# Reshaping a minibinder for a DUF1918 protein from Kocuria

A tryptophan sits on a strand in the middle of our site, with greasy side chains around it, a histidine-bearing loop to one side and charged residues at the rim. It belongs to our target, a DUF1918 domain-containing protein from Kocuria, of which this sequence may be one domain.

The target: MTAPSPTTAPARWILGLSRVAPGDRIEVWEHRKLRCTGTVSQVAPHLGVLWLLEDRTGIPRLATLRDHRLRRCPLRPAA

The starting binder, 83 residues long: SIYDLLRELIKIYQSVEDPRLKRELFNIFWEFVRKANRNYRSSRKIKRLGKRMYKKVERLFRKYGRYDPEIMRRLRREVERIN

Every structure and binding effect you will meet here was computed, and none was measured at the bench. The binder met the site mainly through its first two helices. A script chose the swaps, and each variant was compared with the best design so far, the parent sequence.

## A36->F

We began on the binder's second helix, where A36 only grazed the target's L47. Predicted engagement faded sharply with phenylalanine there. No reliable bound structure emerged, perhaps because the ring had too little room.

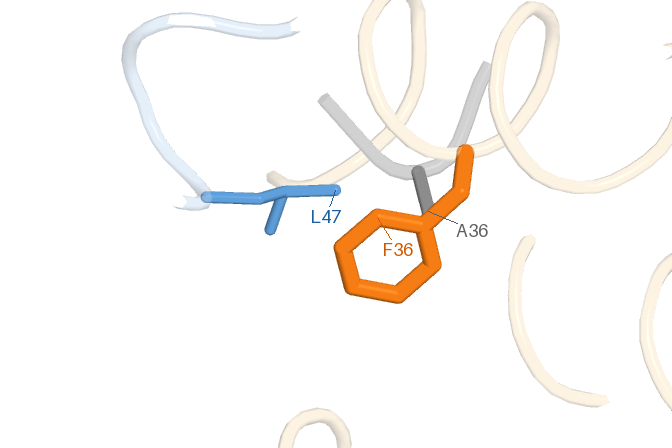
A36->F beside target L47, with the old side chain gray, the new one orange and target residues blue. These views use one predicted model apiece and draw its polar contacts as dashes; the discussion ignores those that don't recur across predictions.

## Y13->F/F29->Q

The binder's Y13 rested on target P60, and its F29 brushed target W51. Against the parent, predicted binding was judged better, and both swaps were carried forward. F13 kept the proline contact without a hydroxyl, while Q29 settled against the tryptophan. Either could have helped.

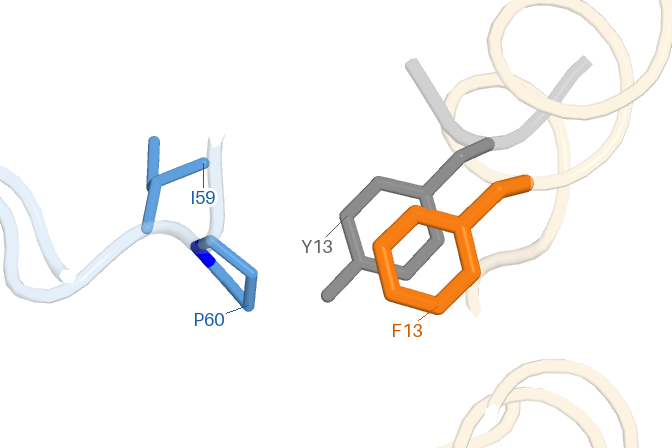
Y13->F near target I59 and P60.

## I2->L/Q29->K

Here the binder's I2 lay against target L47, and Q29 against target W51. The computed verdict was steady, so the parent stayed. Both contacts survived, and K29 gained a hydrogen bond to the target's Q42 as binder W30 lost its side-chain bond there, possibly an even trade.

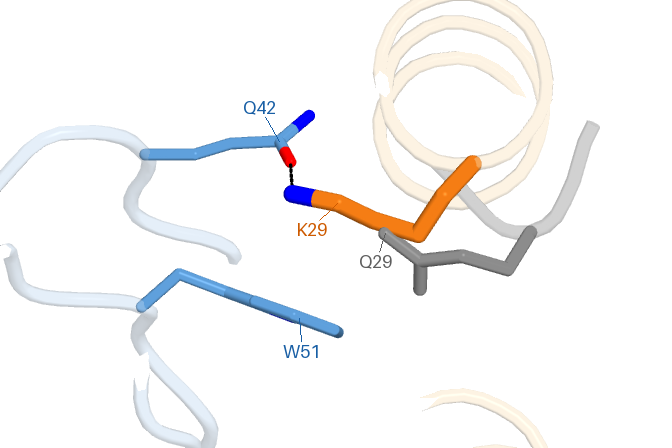
Q29->K with target Q42 and W51.

## N37->D

The binder's N37 nestled against target A44, H46 and L47, hydrogen bonding to the backbone of the last two. With aspartate, predicted engagement held level, and the swap was not kept. D37 preserved those contacts and added a bond to H46. Similar in shape, the two residues probably did the same job.

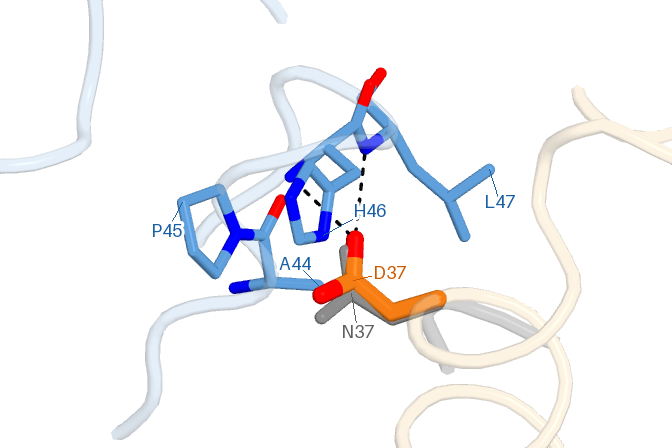
N37->D at the target's A44, P45, H46 and L47.

## Y40->P

In the loop after the second helix, binder Y40 leaned on target H46. The proline variant was predicted to bind worse than its parent. P40 still touched the histidine, so the contacts offered no clear explanation.

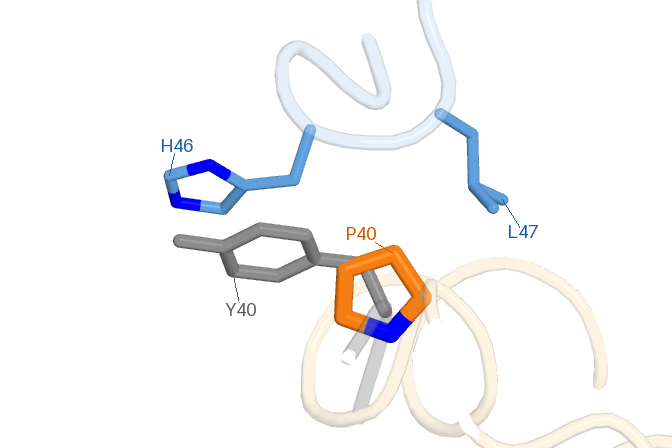
Y40->P beside target H46 and L47.

## N37->V

Now back to binder N37 and its bonds to the backbone of target H46 and L47. The computed verdict on valine was far worse. The variant found no dependable placement, presumably because a valine side chain cannot make those hydrogen bonds.

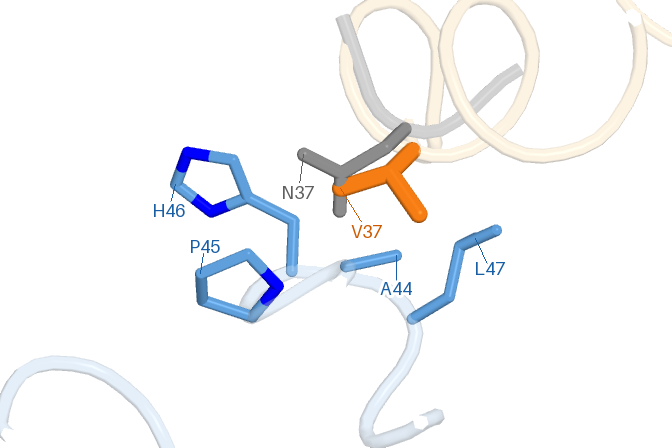
N37->V laid onto the parent's pose, with target A44, P45, H46 and L47.

## I10->F

On the first helix, binder I10 touched target W51 and L62. With phenylalanine, predicted engagement intensified, and this became the parent sequence. F10 held both contacts and reached target R61, while binder W30 gained target A44 but lost its bond to target Q42. The broader contact may have helped in this setting.

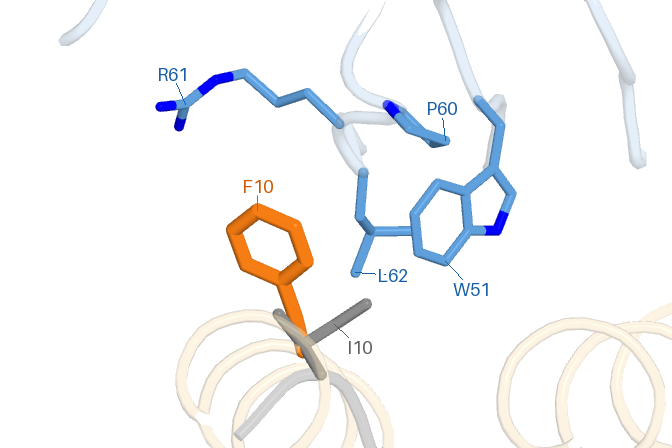
I10->F among target W51, P60, R61 and L62.

## R7->K/F26->H/W30->N

Binder R7 formed a salt bridge with target D67. Binder F26 covered target Q42 and W51, and W30 covered those plus V43 and A44. Predicted binding was judged far worse. K7 kept the bridge and H26 touched W51 and P60, but N30 reached only Q42. Trading two large hydrophobic rings for polar groups was the likely cost.

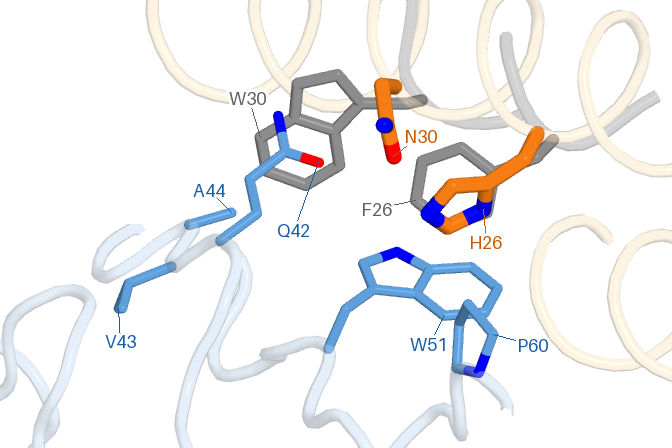
W30->N and F26->H facing target Q42, V43, A44, W51 and P60.

## N37->D/S42->D

Binder N37 gripped the target's histidine loop, while binder S42 had no lasting partner. The computed verdict was steady, and the parent remained. D37 again added bonding to target H46, and binder D42 stayed unengaged. The extra bonding apparently bought little.

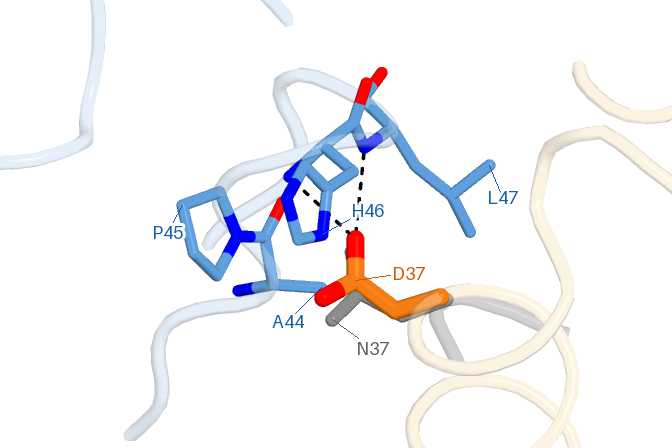
N37->D against target A44, P45, H46 and L47.

## Q29->A/Y40->V

Binder Q29 touched and hydrogen bonded to target W51, and Y40 lay on target H46. Predicted engagement faded. V40 reached both H46 and L47, but A29 let go of the target. Losing the tryptophan contact may have mattered, though the swaps were not tested separately.

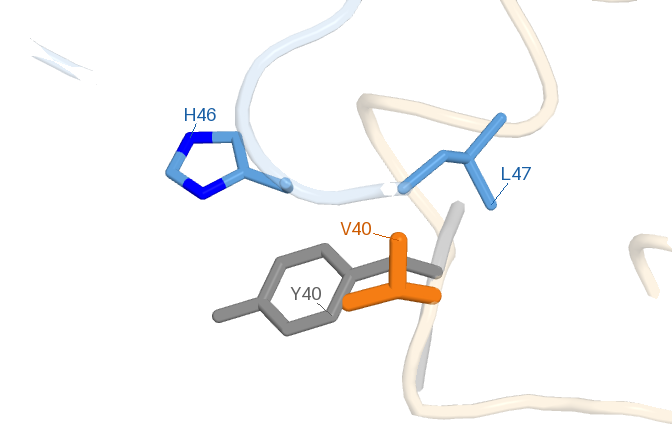
Y40->V next to target H46 and L47.

## S1->R/F26->M

Binder S1 skimmed target R66, and F26 sat on target Q42 and W51. This pair was predicted to bind far worse than the parent. R1 put positive charge beside R66, while M26 touched only P60. Repulsion and the missing ring were both plausible causes.

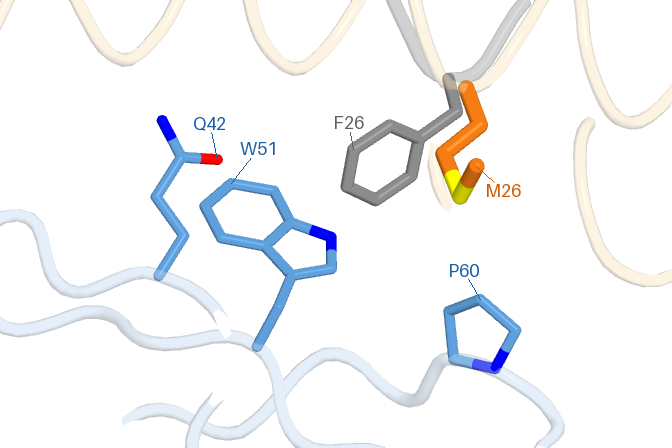
F26->M with target Q42, W51 and P60.

## F10->D/N37->D/Y40->P

Binder F10 spanned target W51, R61 and L62, N37 held the histidine loop, and Y40 touched target H46. The computed verdict was improved, and all three swaps entered the parent sequence.

D10 touched only L62, D37 added its H46 bond, and P40 met both H46 and L47. Elsewhere, binder D4 formed a salt bridge with target R66, binder Q14 bonded to the backbone of target P60, and binder V33 reached target V49. On an earlier parent, N37->D alone had been neutral and Y40->P harmful. Perhaps the interface resettled as a whole, but no single swap could take the credit.

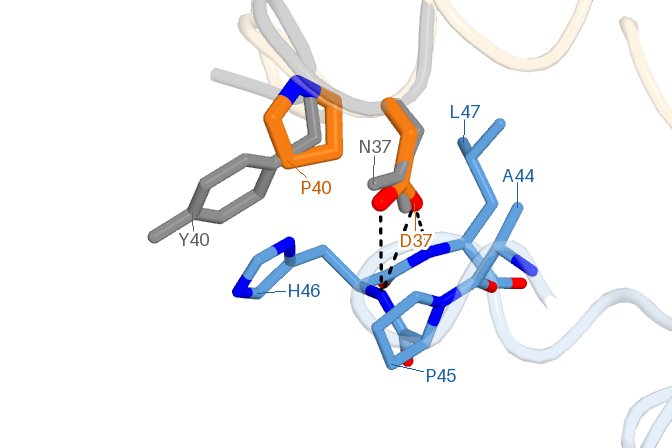
N37->D and Y40->P around target A44, P45, H46 and L47.

## R7->S/D37->F/P40->K

Binder R7 paired with target D67, while D37 and P40 held target H46 and L47. Predicted engagement fell steeply, and no trustworthy complex formed. Losing the salt bridge and the loop hydrogen bonds together could account for that.

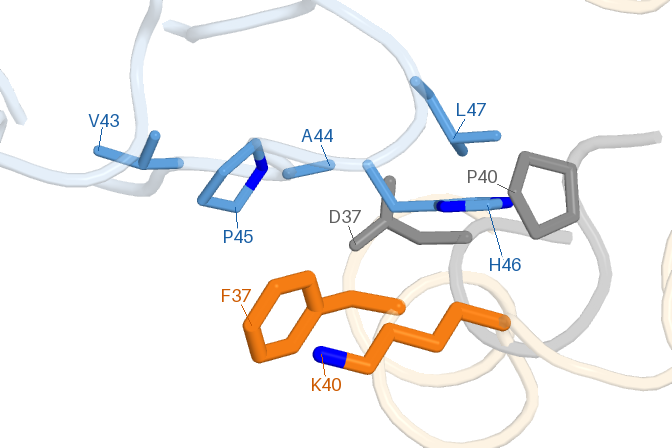
D37->F and P40->K by target V43, A44, P45, H46 and L47.

## L6->R/F26->M

Binder L6 rested on target V49, and F26 on target Q42, W51 and P60. Predicted binding was judged far worse, with no convincing bound arrangement. Arginine brought charge to a greasy spot and methionine removed a ring, and either may have been responsible.

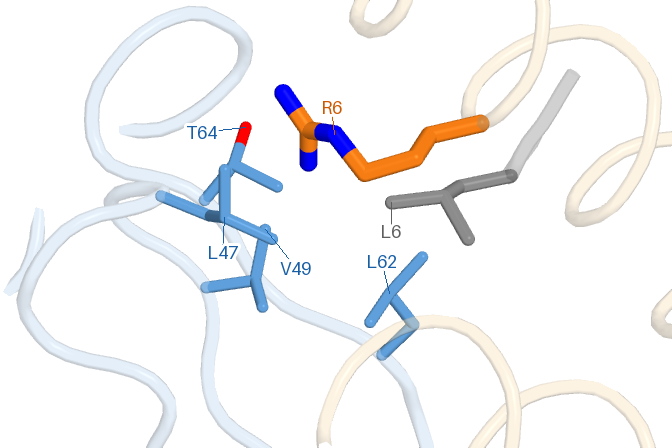
L6->R among target L47, V49, L62 and T64.

## A36->K

Binder A36 still made only glancing contact with target L47. The computed verdict on lysine was worse. K36 pressed against L47, but the binder's D4 salt bridge disappeared, along with contacts to target V49 and T64. As with phenylalanine, extra bulk here may have displaced the binder.

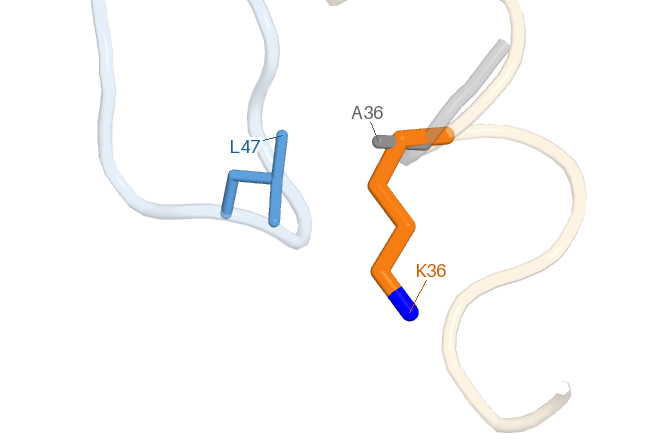
A36->K beside target L47.

## F26->S

This swap singled out binder F26, which lay across target Q42, W51 and P60. Predicted engagement dropped sharply. Serine made no lasting target contact, our cleanest evidence that this patch probably needed a large hydrophobic cover.

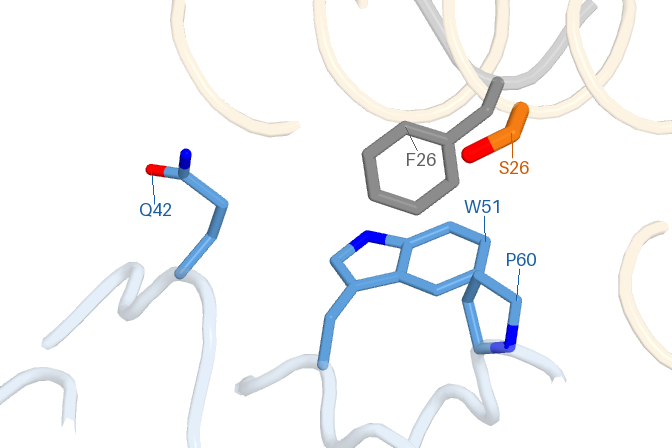
F26->S opposite target Q42, W51 and P60.

## D10->F/F26->A/V33->L

Binder D10 touched target L62, F26 covered the tryptophan patch, and V33 met target V49 and W51. Against the parent, predicted binding was far worse. F10 regained R61 and L33 traded W51 for A44, but A26 lost touch altogether. Given the serine result, I would suspect position 26 first.

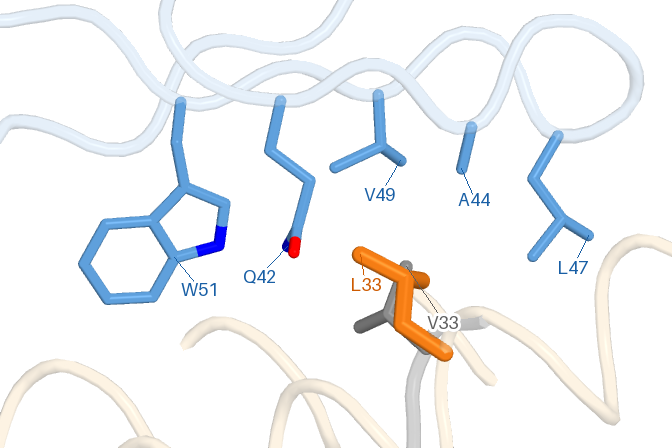
V33->L with target Q42, A44, L47, V49 and W51.

## D10->E/Q29->I/P40->Y

Binder D10 lay on target L62, Q29 now scarcely reached target W51, and P40 touched target H46 and L47. The computed verdict was worse. E10 gained a salt bridge to R61 and a bond to the L62 backbone, and I29 settled on W51. But Y40 missed L47 and the binder's D4 salt bridge broke, losses that perhaps outweighed the gains.

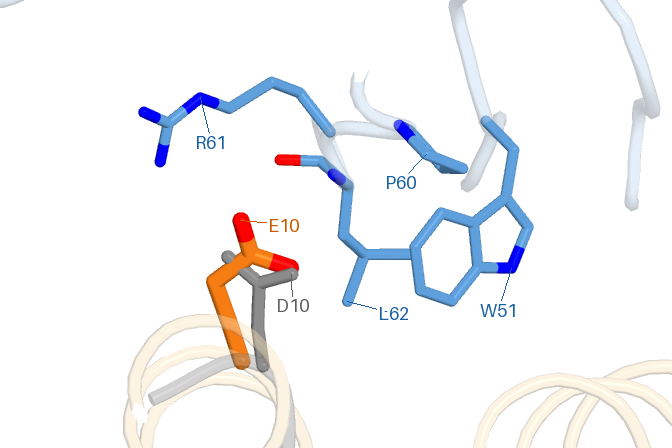
D10->E near target W51, P60, R61 and L62.

## D10->G/D37->L

Binder D10 touched target L62, and D37 hydrogen bonded to the histidine loop. Predicted engagement faded drastically, leaving no credible docking. Leucine, like valine, could not supply those bonds, and glycine may also have loosened the first helix.

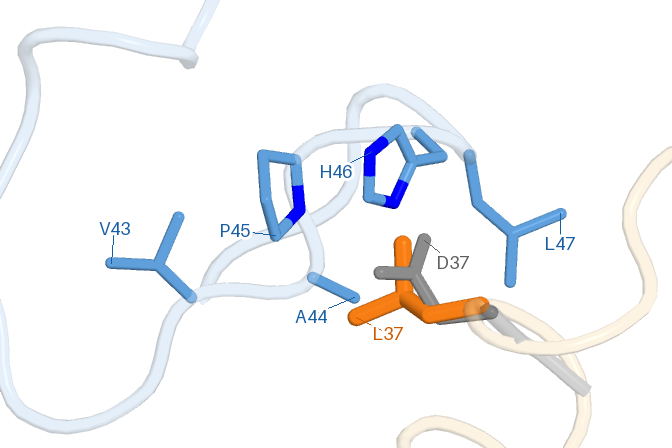
D37->L laid onto the parent's pose, with target V43, A44, P45, H46 and L47.

## What this target wants

The best design was the F10->D/N37->D/Y40->P variant. It had a confidently modelled interface and far better predicted binding than the start, from which it differed by I10->D/Y13->F/F29->Q/N37->D/Y40->P.

Its sequence: SIYDLLRELDKIFQSVEDPRLKRELFNIQWEFVRKADRNPRSSRKIKRLGKRMYKKVERLFRKYGRYDPEIMRRLRREVERIN

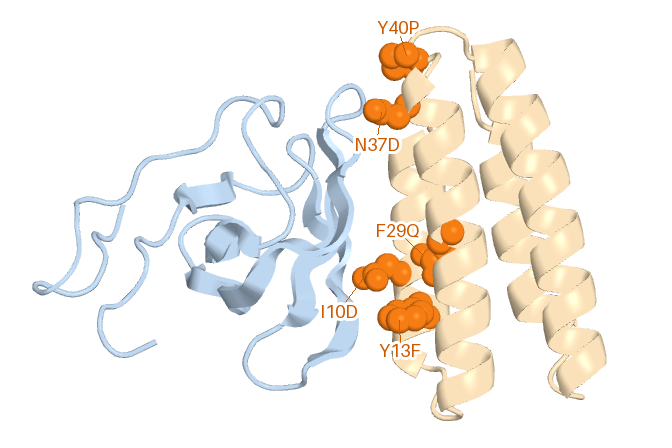
The final complex, with the target pale blue, the binder pale orange and the changed side chains as orange spheres.

Above all, the predictions favored two things. One was a phenylalanine at binder position 26, covering the target's W51 alongside binder W30. The other was asparagine or aspartate at binder position 37, hydrogen bonding to the backbone of target H46 and L47.

Around these, the favored design set hydrophobic binder residues I2, Y3, L6, F13 and V33 against the target's L47, V49, I59 and P60. Binder D4 and R7 paired with target R66 and D67, though these supporting roles were not isolated. Choices at binder positions 10, 29 and 40 seemed to depend on context, so they are best judged in combination.

In the binder, the predictions argued against shrinking position 26, making 37 hydrophobic or enlarging A36. Less certainly, they disfavored replacing W30 with a small polar residue or putting arginine at 1 or 6. And extra hydrogen bonds or salt bridges did not by themselves guarantee better predicted binding.